Substitutions in a nanobody against a cupin domain protein

The target, a cupin domain-containing protein from an Actinomycetes bacterium: MTSYRLVDAADFEGRRKPVARELGARAVKLNQFDSQPGQGGHEHDERESGQEEVYVALRGSGVLRVDGEEVPLEPGRYVLVEPEATRQVVAGPEGLSYAVVGAVVESGS

The starting binder, a nanobody (VHH) of 113 residues: QVQLVESGGGLVQPGRSLRLSCAASGYSISKKEMAWYRQAPGKQRELVASIFTLGITLYADSVKGRFTISRDNGKNTVYLQMNSLKPEDTAVYYCNVFNSDYWGQGTQVTVSS

This is the structural model for those sequences.
């Protein structure tokens, strides 16, 4: 038996790929999203979960909206979003594959 | 009532330029992502350029460096400057408001010698 588990993005169907859940991760949250050209994700925040999130572009490009600001997402750029910020991702003309890595922010840190 | 009206299409030779306009009425575009799509005969509609509310622009690889999307919020209008046109740019061009069913009728661009 190995000390690791793996999945491939191809093992998932649909835009949202709950990678960390499928791996059985207990502390790390990770979803991959494969958005078609012009497709937008859901506008939301993480106040209830208390999670900070890092957005990572894998292929293509798009825009991350955060509290009225617009940040280009492209491979090699990493964006930390605080739990209370309203965020939404919109894919550009080449589509956008991106990952969102989350963890609960420790209170009293 | 919301309307989008594209104009500026035509027949041009390869290497020439055209400027498309998309005038919006009944709806303010100032806080909306706007886009240009195109559809060639027998092909699916493809997104070619996007402009976001704070001015970020993104382009399909096939038009990058040749096409420029811009907006004039005072005129409630979006533009597509198309330089160095190629036969493969031949299509009907449509503008669109992000996350909406608002489409114009389109304007034909034909690039041919």
């Amino acid at each position: 038996m190995t000390s690791y588990r793996l999945v491939d993005a191809a093992d998932f169907e649909g835009r949202r790929k709950p990678v960390a859940r499928e791996l059985g991760a207990r502390a790390v949250k990770l979803n991959q999203f494969d958005s078609q050209p012009g497709q937008g994700g859901h506008e939301h925040d993480e106040r209830e979960s208390g999670q900070e999130e890092v957005y990572v572009a894998l292929r293509g490009s798009g825009v991350l909206r955060v509290d009225g600001e617009e940040v280009p997402l492209e491979p090699g750029r990493y964006v930390l979003v605080e739990p209370e910020a309203t965020r939404q991702v919109v894919a550009g003309p080449e589509g956008l594959s991106y990952a969102v890595v989350g963890a609960v922010v420790e209170s009293g840190s | 009532q919301v309307q989008l009206v594209e104009s500026g299409g035509g027949l041009v030779q390869p290497g020439r330029s055209l400027r498309l306009s998309c005038a919006a009425s009944g709806y303010s575009i100032s806080k909306k992502e706007m886009a240009w799509y195109r559809q060639a005969p027998g092909k699916q509609r493809e997104l070619v350029a996007s402009i976001f509310t704070l001015g970020i622009t993104l382009y399909a690889d096939s038009v990058k460096g040749r096409f420029t999307i811009s907006r004039d919020n005072g005129k409630n209008t979006v533009y597509l400057q198309m330089n160095s046109l190629k036969p493969e740019d031949t299509a009907v061009y449509y503008c669109n408001v992000f996350n909406s069913d608002y489409w114009g009728q389109g304007t034909q661009v034909t690039v041919s010698s």

The site on the target combines strand residues (Gly62, Val63, Arg65, Glu69 to Pro72, Val90 and Ala91) with loop residues (Pro37 to Gly40, Ser61, Gly68 and Gly92 to Glu94). It offers a nonpolar surface of valines, prolines and glycines alongside several charged side chains.

Nothing here was measured: every structure and every effect on binding is a computed prediction. Residues are numbered sequentially along each chain, not by an antibody scheme. Each step makes one substitution in the incumbent, the best nanobody so far, and is judged against it.

1. What happens when Thr53, in CDR2, changes to Val? Predicted affinity falls sharply. Thr53 hydrogen bonds to target Glu70 through both its backbone and its side chain, whereas the Val variant cannot be placed reliably on the target. Valine has nearly the same shape but a methyl in place of the hydroxyl, which suggests that the hydroxyl's bond is an important anchor.

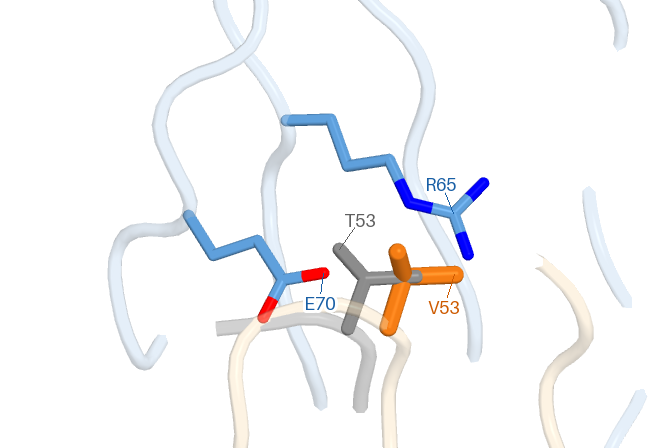
Thr53 to Val beside target Arg65 and Glu70, with the old side chain in gray, the new one in orange and target residues in blue. Only one of the repeated predictions is pictured each time, with dashes for its possible hydrogen bonds; the discussion ignores those that don't recur across predictions.

2. How does the design respond to Gly55 to Ser, also in CDR2? There is a large fall in predicted affinity. Gly55 only grazes target Glu70, yet with Ser the binding arrangement becomes uncertain. So faint a contact does not explain the loss. Glycine can adopt backbone angles that strain other residues, and the loop may depend on that freedom.

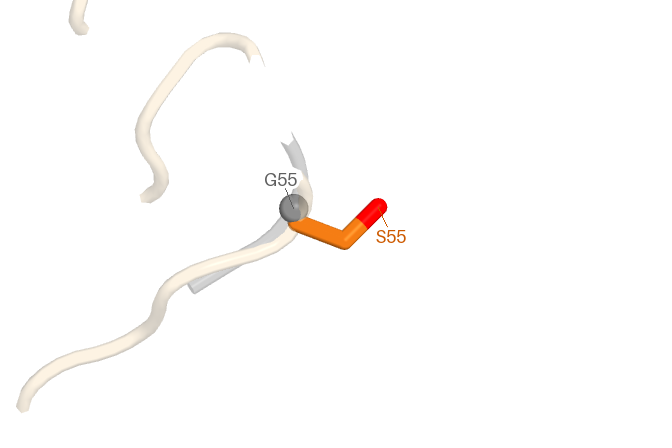
Gly55 to Ser, with the variant overlaid on the earlier design's pose and no target residue near enough to draw.

3. What does Phe98 to Leu do in CDR3? Predicted affinity rises substantially, and this variant becomes the incumbent. Phe98 lies against target Val90, while Leu98 rests on target Gly38. The binder's neighboring Asn99 gains a hydrogen bond to the Gly38 backbone, although its Leu54 loses contact with target Glu69. The smaller side chain plausibly lets CDR3 settle closer to the target loop, where glycine leaves the backbone accessible.

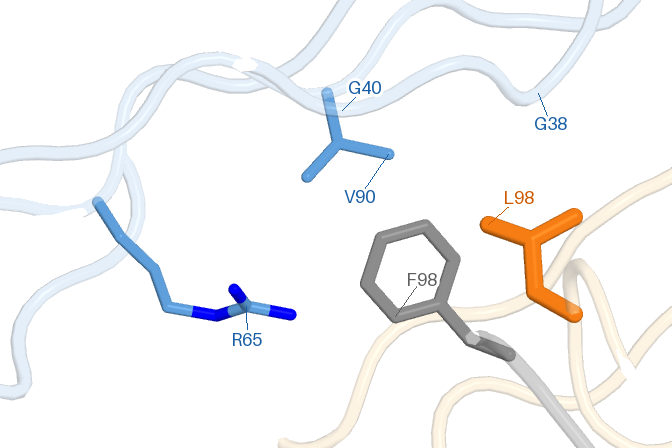
Phe98 to Leu, with target Gly38, Gly40, Arg65 and Val90.

4. What follows from Phe52 to Ile in CDR2? Predicted affinity falls steeply. The Phe52 ring sits on target Val63 and Val90, and with Ile no dependable complex emerges. Both residues are hydrophobic, so the likely difference is shape: a shorter, branched side chain may be unable to cover the two valines as a flat ring does.

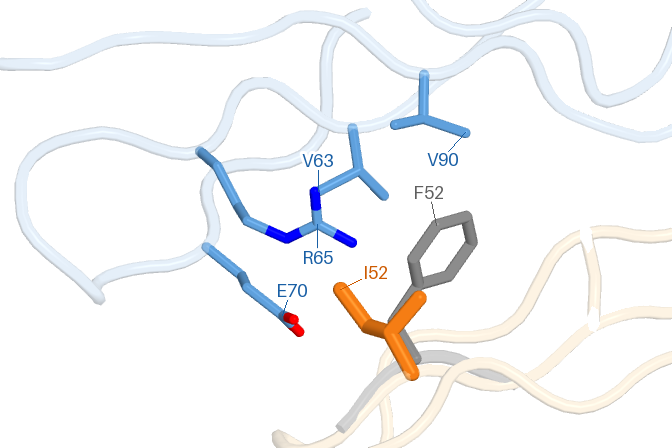
Ile in place of Phe52, overlaid on the earlier design's pose, with target Val63, Arg65, Glu70 and Val90.

5. At the end of CDR2, what is the effect of Tyr59 to Lys? Predicted affinity falls. Tyr59 brushes target Pro93 and Glu94, but Lys59 keeps only the light touch on Pro93 and forms no salt bridge with Glu94. Elsewhere, binder Leu58 loses target Ser61 and binder Leu54 regains target Glu69. These small shifts give no clear cause, though the tyrosine may help support the neighboring binder residues.

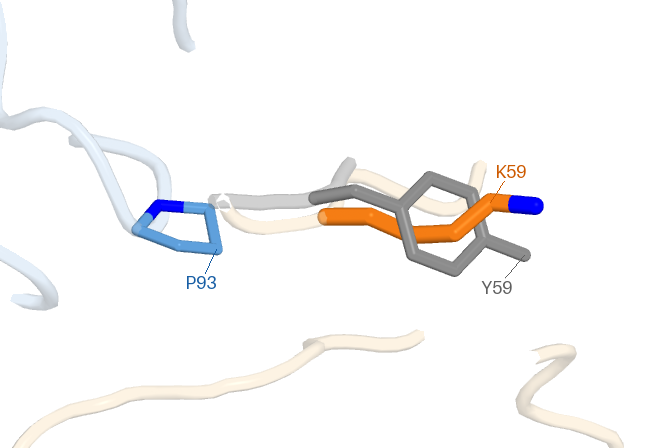
Tyr59 to Lys near target Pro93.

6. How does Glu33 to Asp, in CDR1, turn out? Predicted affinity rises, and Asp33 joins Leu98 in the incumbent. Either acid forms a salt bridge with target Arg65, and either sits near the like charge of target Glu70, so the contacts alone do not account for the gain. Aspartate is shorter by one methylene and may hold the same charge in place with less flexibility to give up.

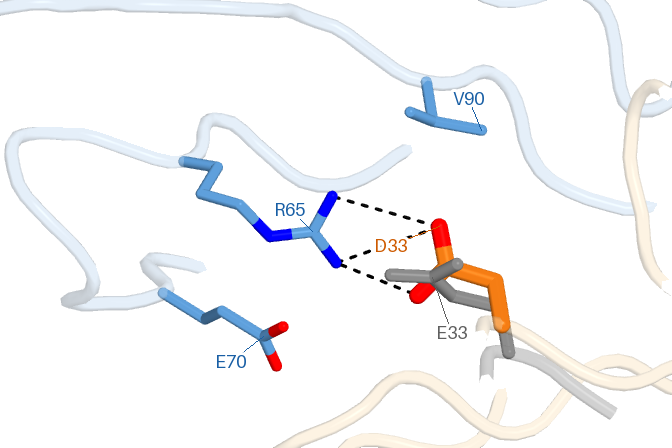
Glu33 to Asp, with target Arg65, Glu70 and Val90.

7. What comes of Ser100 to Thr in CDR3? Predicted affinity stays about the same, and the incumbent keeps Ser100. Neither residue makes a lasting contact with the target. The added methyl group apparently has nothing to engage and nothing to disturb.

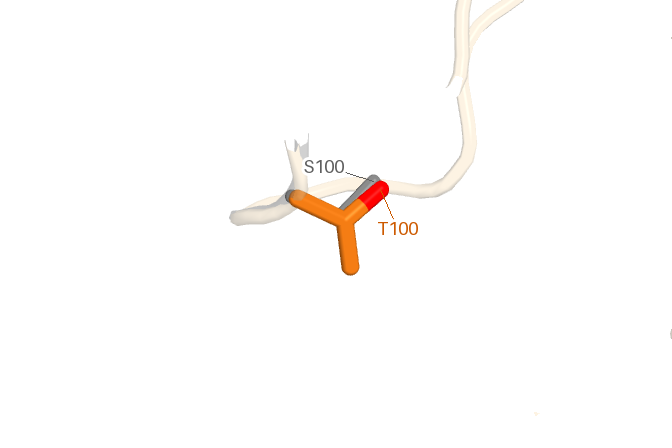
Ser100 to Thr, with no target residue close enough to be shown.

8. Back in CDR2, where does Leu58 to His lead? It brings a marked fall in predicted affinity. Both side chains lie against target Gly62, Gly92 and Pro93, so the partners are unchanged. The explanation may be chemical: this patch offers no polar side chain to pair with histidine's ring nitrogens, while leucine can be buried there at little cost.

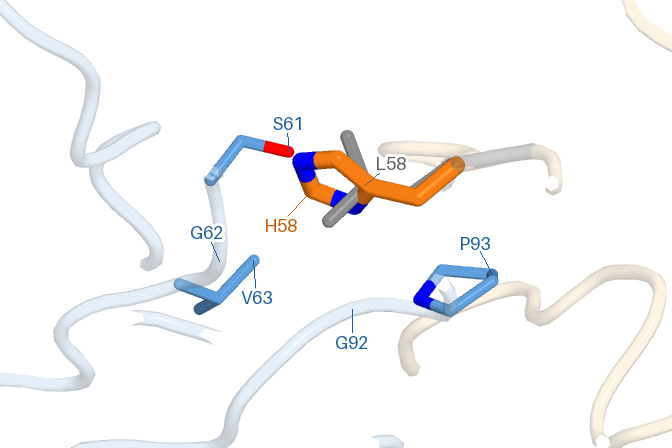
Leu58 to His, with target Ser61, Gly62, Val63, Gly92 and Pro93.

9. What happens with Ser50 to Trp, at the start of CDR2? Predicted affinity falls a long way. Ser50 only just reaches target Pro93, and the Trp variant finds no trustworthy position on the target. Whatever space lies beside the serine is probably too small, or the wrong shape, for a broad and rigid indole ring.

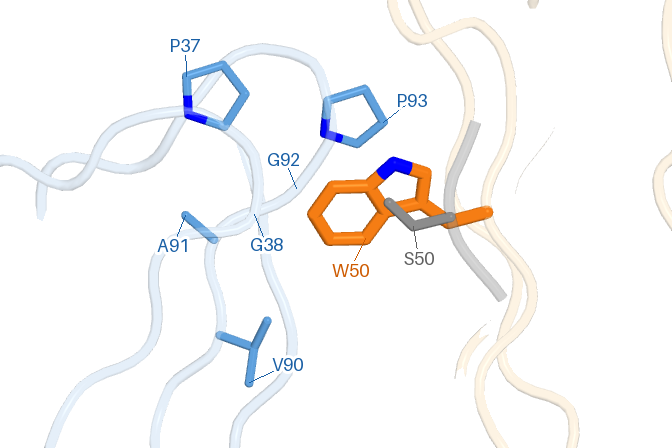
Ser50 to Trp, with target Pro37, Gly38 and Val90 through Pro93.

10. How does the nanobody fare with Phe52 to Tyr? The fall in predicted affinity is large. Tyr52 keeps the contacts with target Val63 and Val90 and even adds a hydrogen bond to the backbone of target Ala91. That bond may not repay the cost of burying a hydroxyl or shifting the ring to fit it. Taken with the Ile result, this points to a space closely matched to phenylalanine.

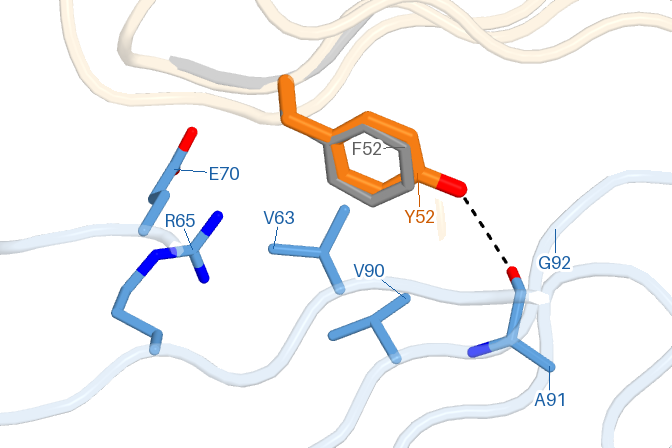
Phe52 to Tyr, with target residues including Val63, Val90 and Ala91.

11. At the same position, what does Phe52 to Arg do? Predicted affinity falls heavily. The ring's contact with target Val63 and Val90 gives way to a complex too uncertain to interpret. A positive charge would be poorly accommodated on these valines, particularly near target Arg65. All the replacements tried here fit the inference that the position needs both a ring's shape and a nonpolar surface.

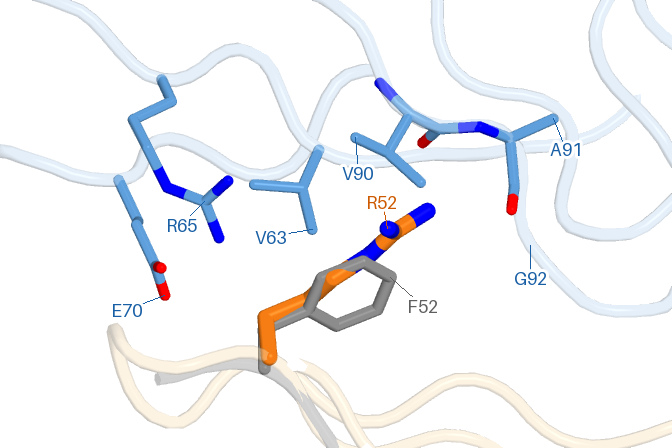
Arg in place of Phe52, overlaid on the earlier design's pose, with target residues including Val63, Arg65 and Val90.

12. What is the result of Asp33 to Gln in CDR1? Predicted affinity falls by a wide margin. The salt bridge with target Arg65 disappears, and Gln33 merely skims target Arg65, Gln88 and Val90. The neutral amide also removes the repulsion from target Glu70, but that evidently does not compensate. Since Gln is close in size to the original Glu, the negative charge seems to be the main requirement, with length a refinement.

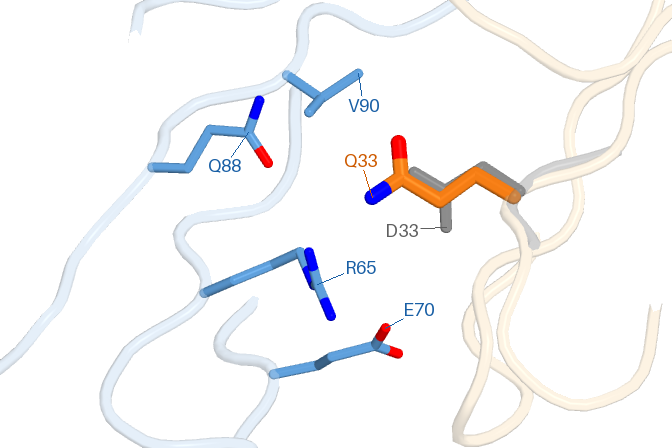
Asp33 to Gln, with target Arg65, Glu70, Gln88 and Val90.

13. In CDR3, how does Asn99 to Gln compare? Predicted affinity is essentially unchanged, so Asn99 stays. In the incumbent it hydrogen bonds to the backbone of target Gly38 and Gly40 and leans on target Gln39. The longer Gln99 bonds to the backbone of target Pro37 instead, while touching Gly38 and Gln39. This loop appears to offer an amide alternative partners of similar value.

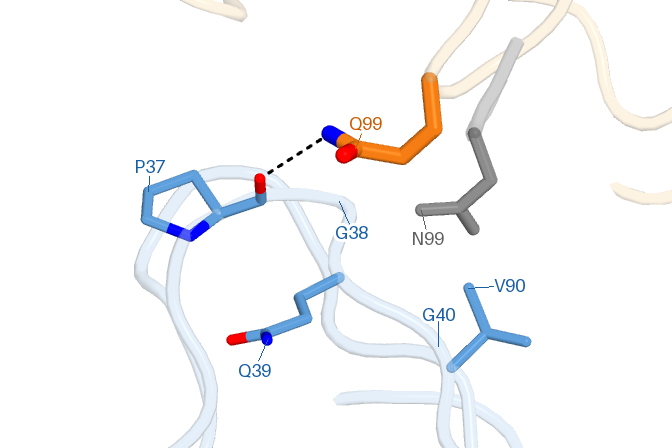
Asn99 to Gln, with target Pro37 through Gly40 and Val90.

14. What does Ile56 to Leu, in CDR2, bring about? There is a fall in predicted affinity. Ile56 nestles among target Val63, Glu70, Val71 and Pro72, whereas Leu56 retains only Val63 and Pro72. The two residues are isomers, so size is not the issue. Isoleucine's branch near the backbone probably fills the space along the target strand more completely.

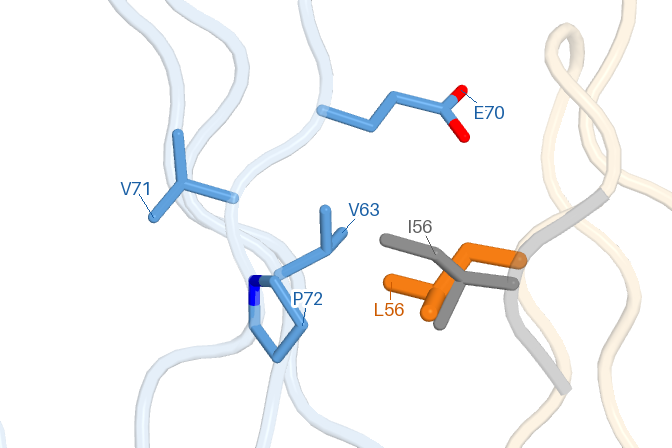
Ile56 to Leu, with target Val63, Glu70, Val71 and Pro72.

15. What happens when Ser50 changes to Met? Predicted affinity holds roughly level, and the incumbent is retained. Where serine hardly meets target Pro93, Met50 makes firm contact with target Gly92 and Pro93, but binder Leu58 loses its own contact with Gly92. The gain and the loss may cancel. A slim, flexible chain seems able to fit where tryptophan's ring does not.

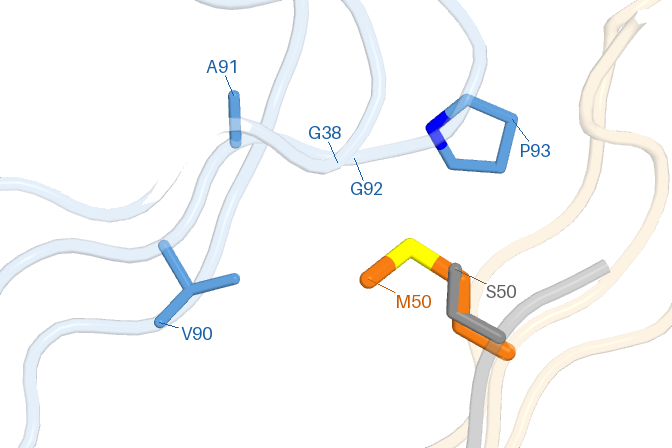
Ser50 to Met, with target Gly38 and Val90 through Pro93.

16. What is the outcome of Leu54 to Phe in CDR2? Predicted affinity falls considerably. Leu54 lies along target Glu69 and Glu70, while Phe54 touches Gly68 and Glu70 instead. Its backbone hydrogen bond to Glu70 survives, but the side chain of binder Thr53 loses its bond to that residue. The bulkier ring may displace the loop enough to break the anchor implicated in step 1.

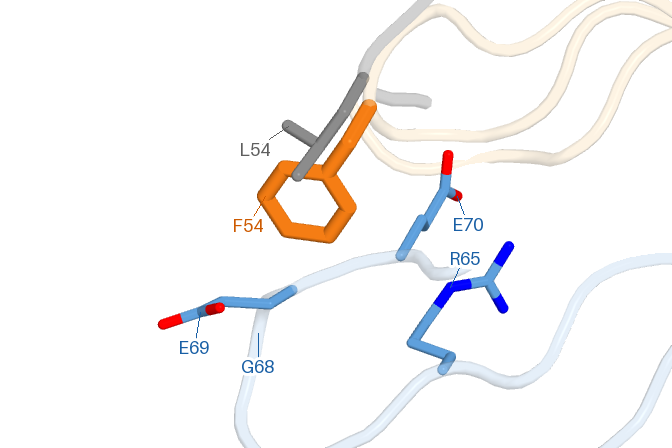
Leu54 to Phe, with target Arg65, Gly68, Glu69 and Glu70.

The best design overall carries Phe98 to Leu and Glu33 to Asp. Its predicted affinity is far above that of the starting nanobody, and its interface is modelled with confidence.

Its sequence: QVQLVESGGGLVQPGRSLRLSCAASGYSISKKDMAWYRQAPGKQRELVASIFTLGITLYADSVKGRFTISRDNGKNTVYLQMNSLKPEDTAVYYCNVLNSDYWGQGTQVTVSS

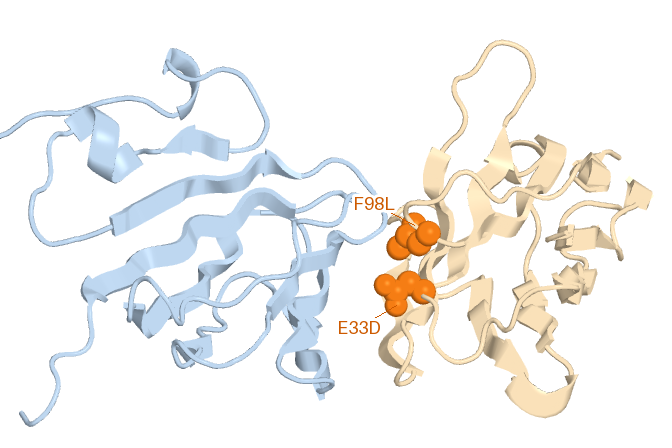
The whole final complex, with the target in pale blue, the binder in pale orange and the side chains that differ from the start as orange spheres.

For this target, the predictions favor a closely fitted CDR2. Binder Phe52 covers target Val63 and Val90, Ile56 fills the space from Val63 to Pro72, and Leu58 supplies a nonpolar side chain for Gly62, Gly92 and Pro93. The binder's Thr53 hydroxyl and the backbone of Thr53 and Leu54 hold target Glu70, with Gly55 and Tyr59 best left in place.

Outside CDR2, they favor an acid at binder position 33, preferably Asp, for target Arg65. Leu at 98 and either Asn or Gln at 99 suit the target loop from Pro37 to Gly40. Framework Leu47 meets target Pro37 and Pro93, and framework Asp61 meets target Glu94, but neither was varied. Binder position 50 accepts Ser or Met, and position 100 Ser or Thr.

The changes to avoid, by these predictions, are removing the charge at 33 or the hydroxyl at 53, adding a large ring at 50 or 54, putting polar groups at 52 or 58, and altering the hydrophobic shape at 52 or 56. An extra contact or hydrogen bond is not in itself a reason to expect tighter binding.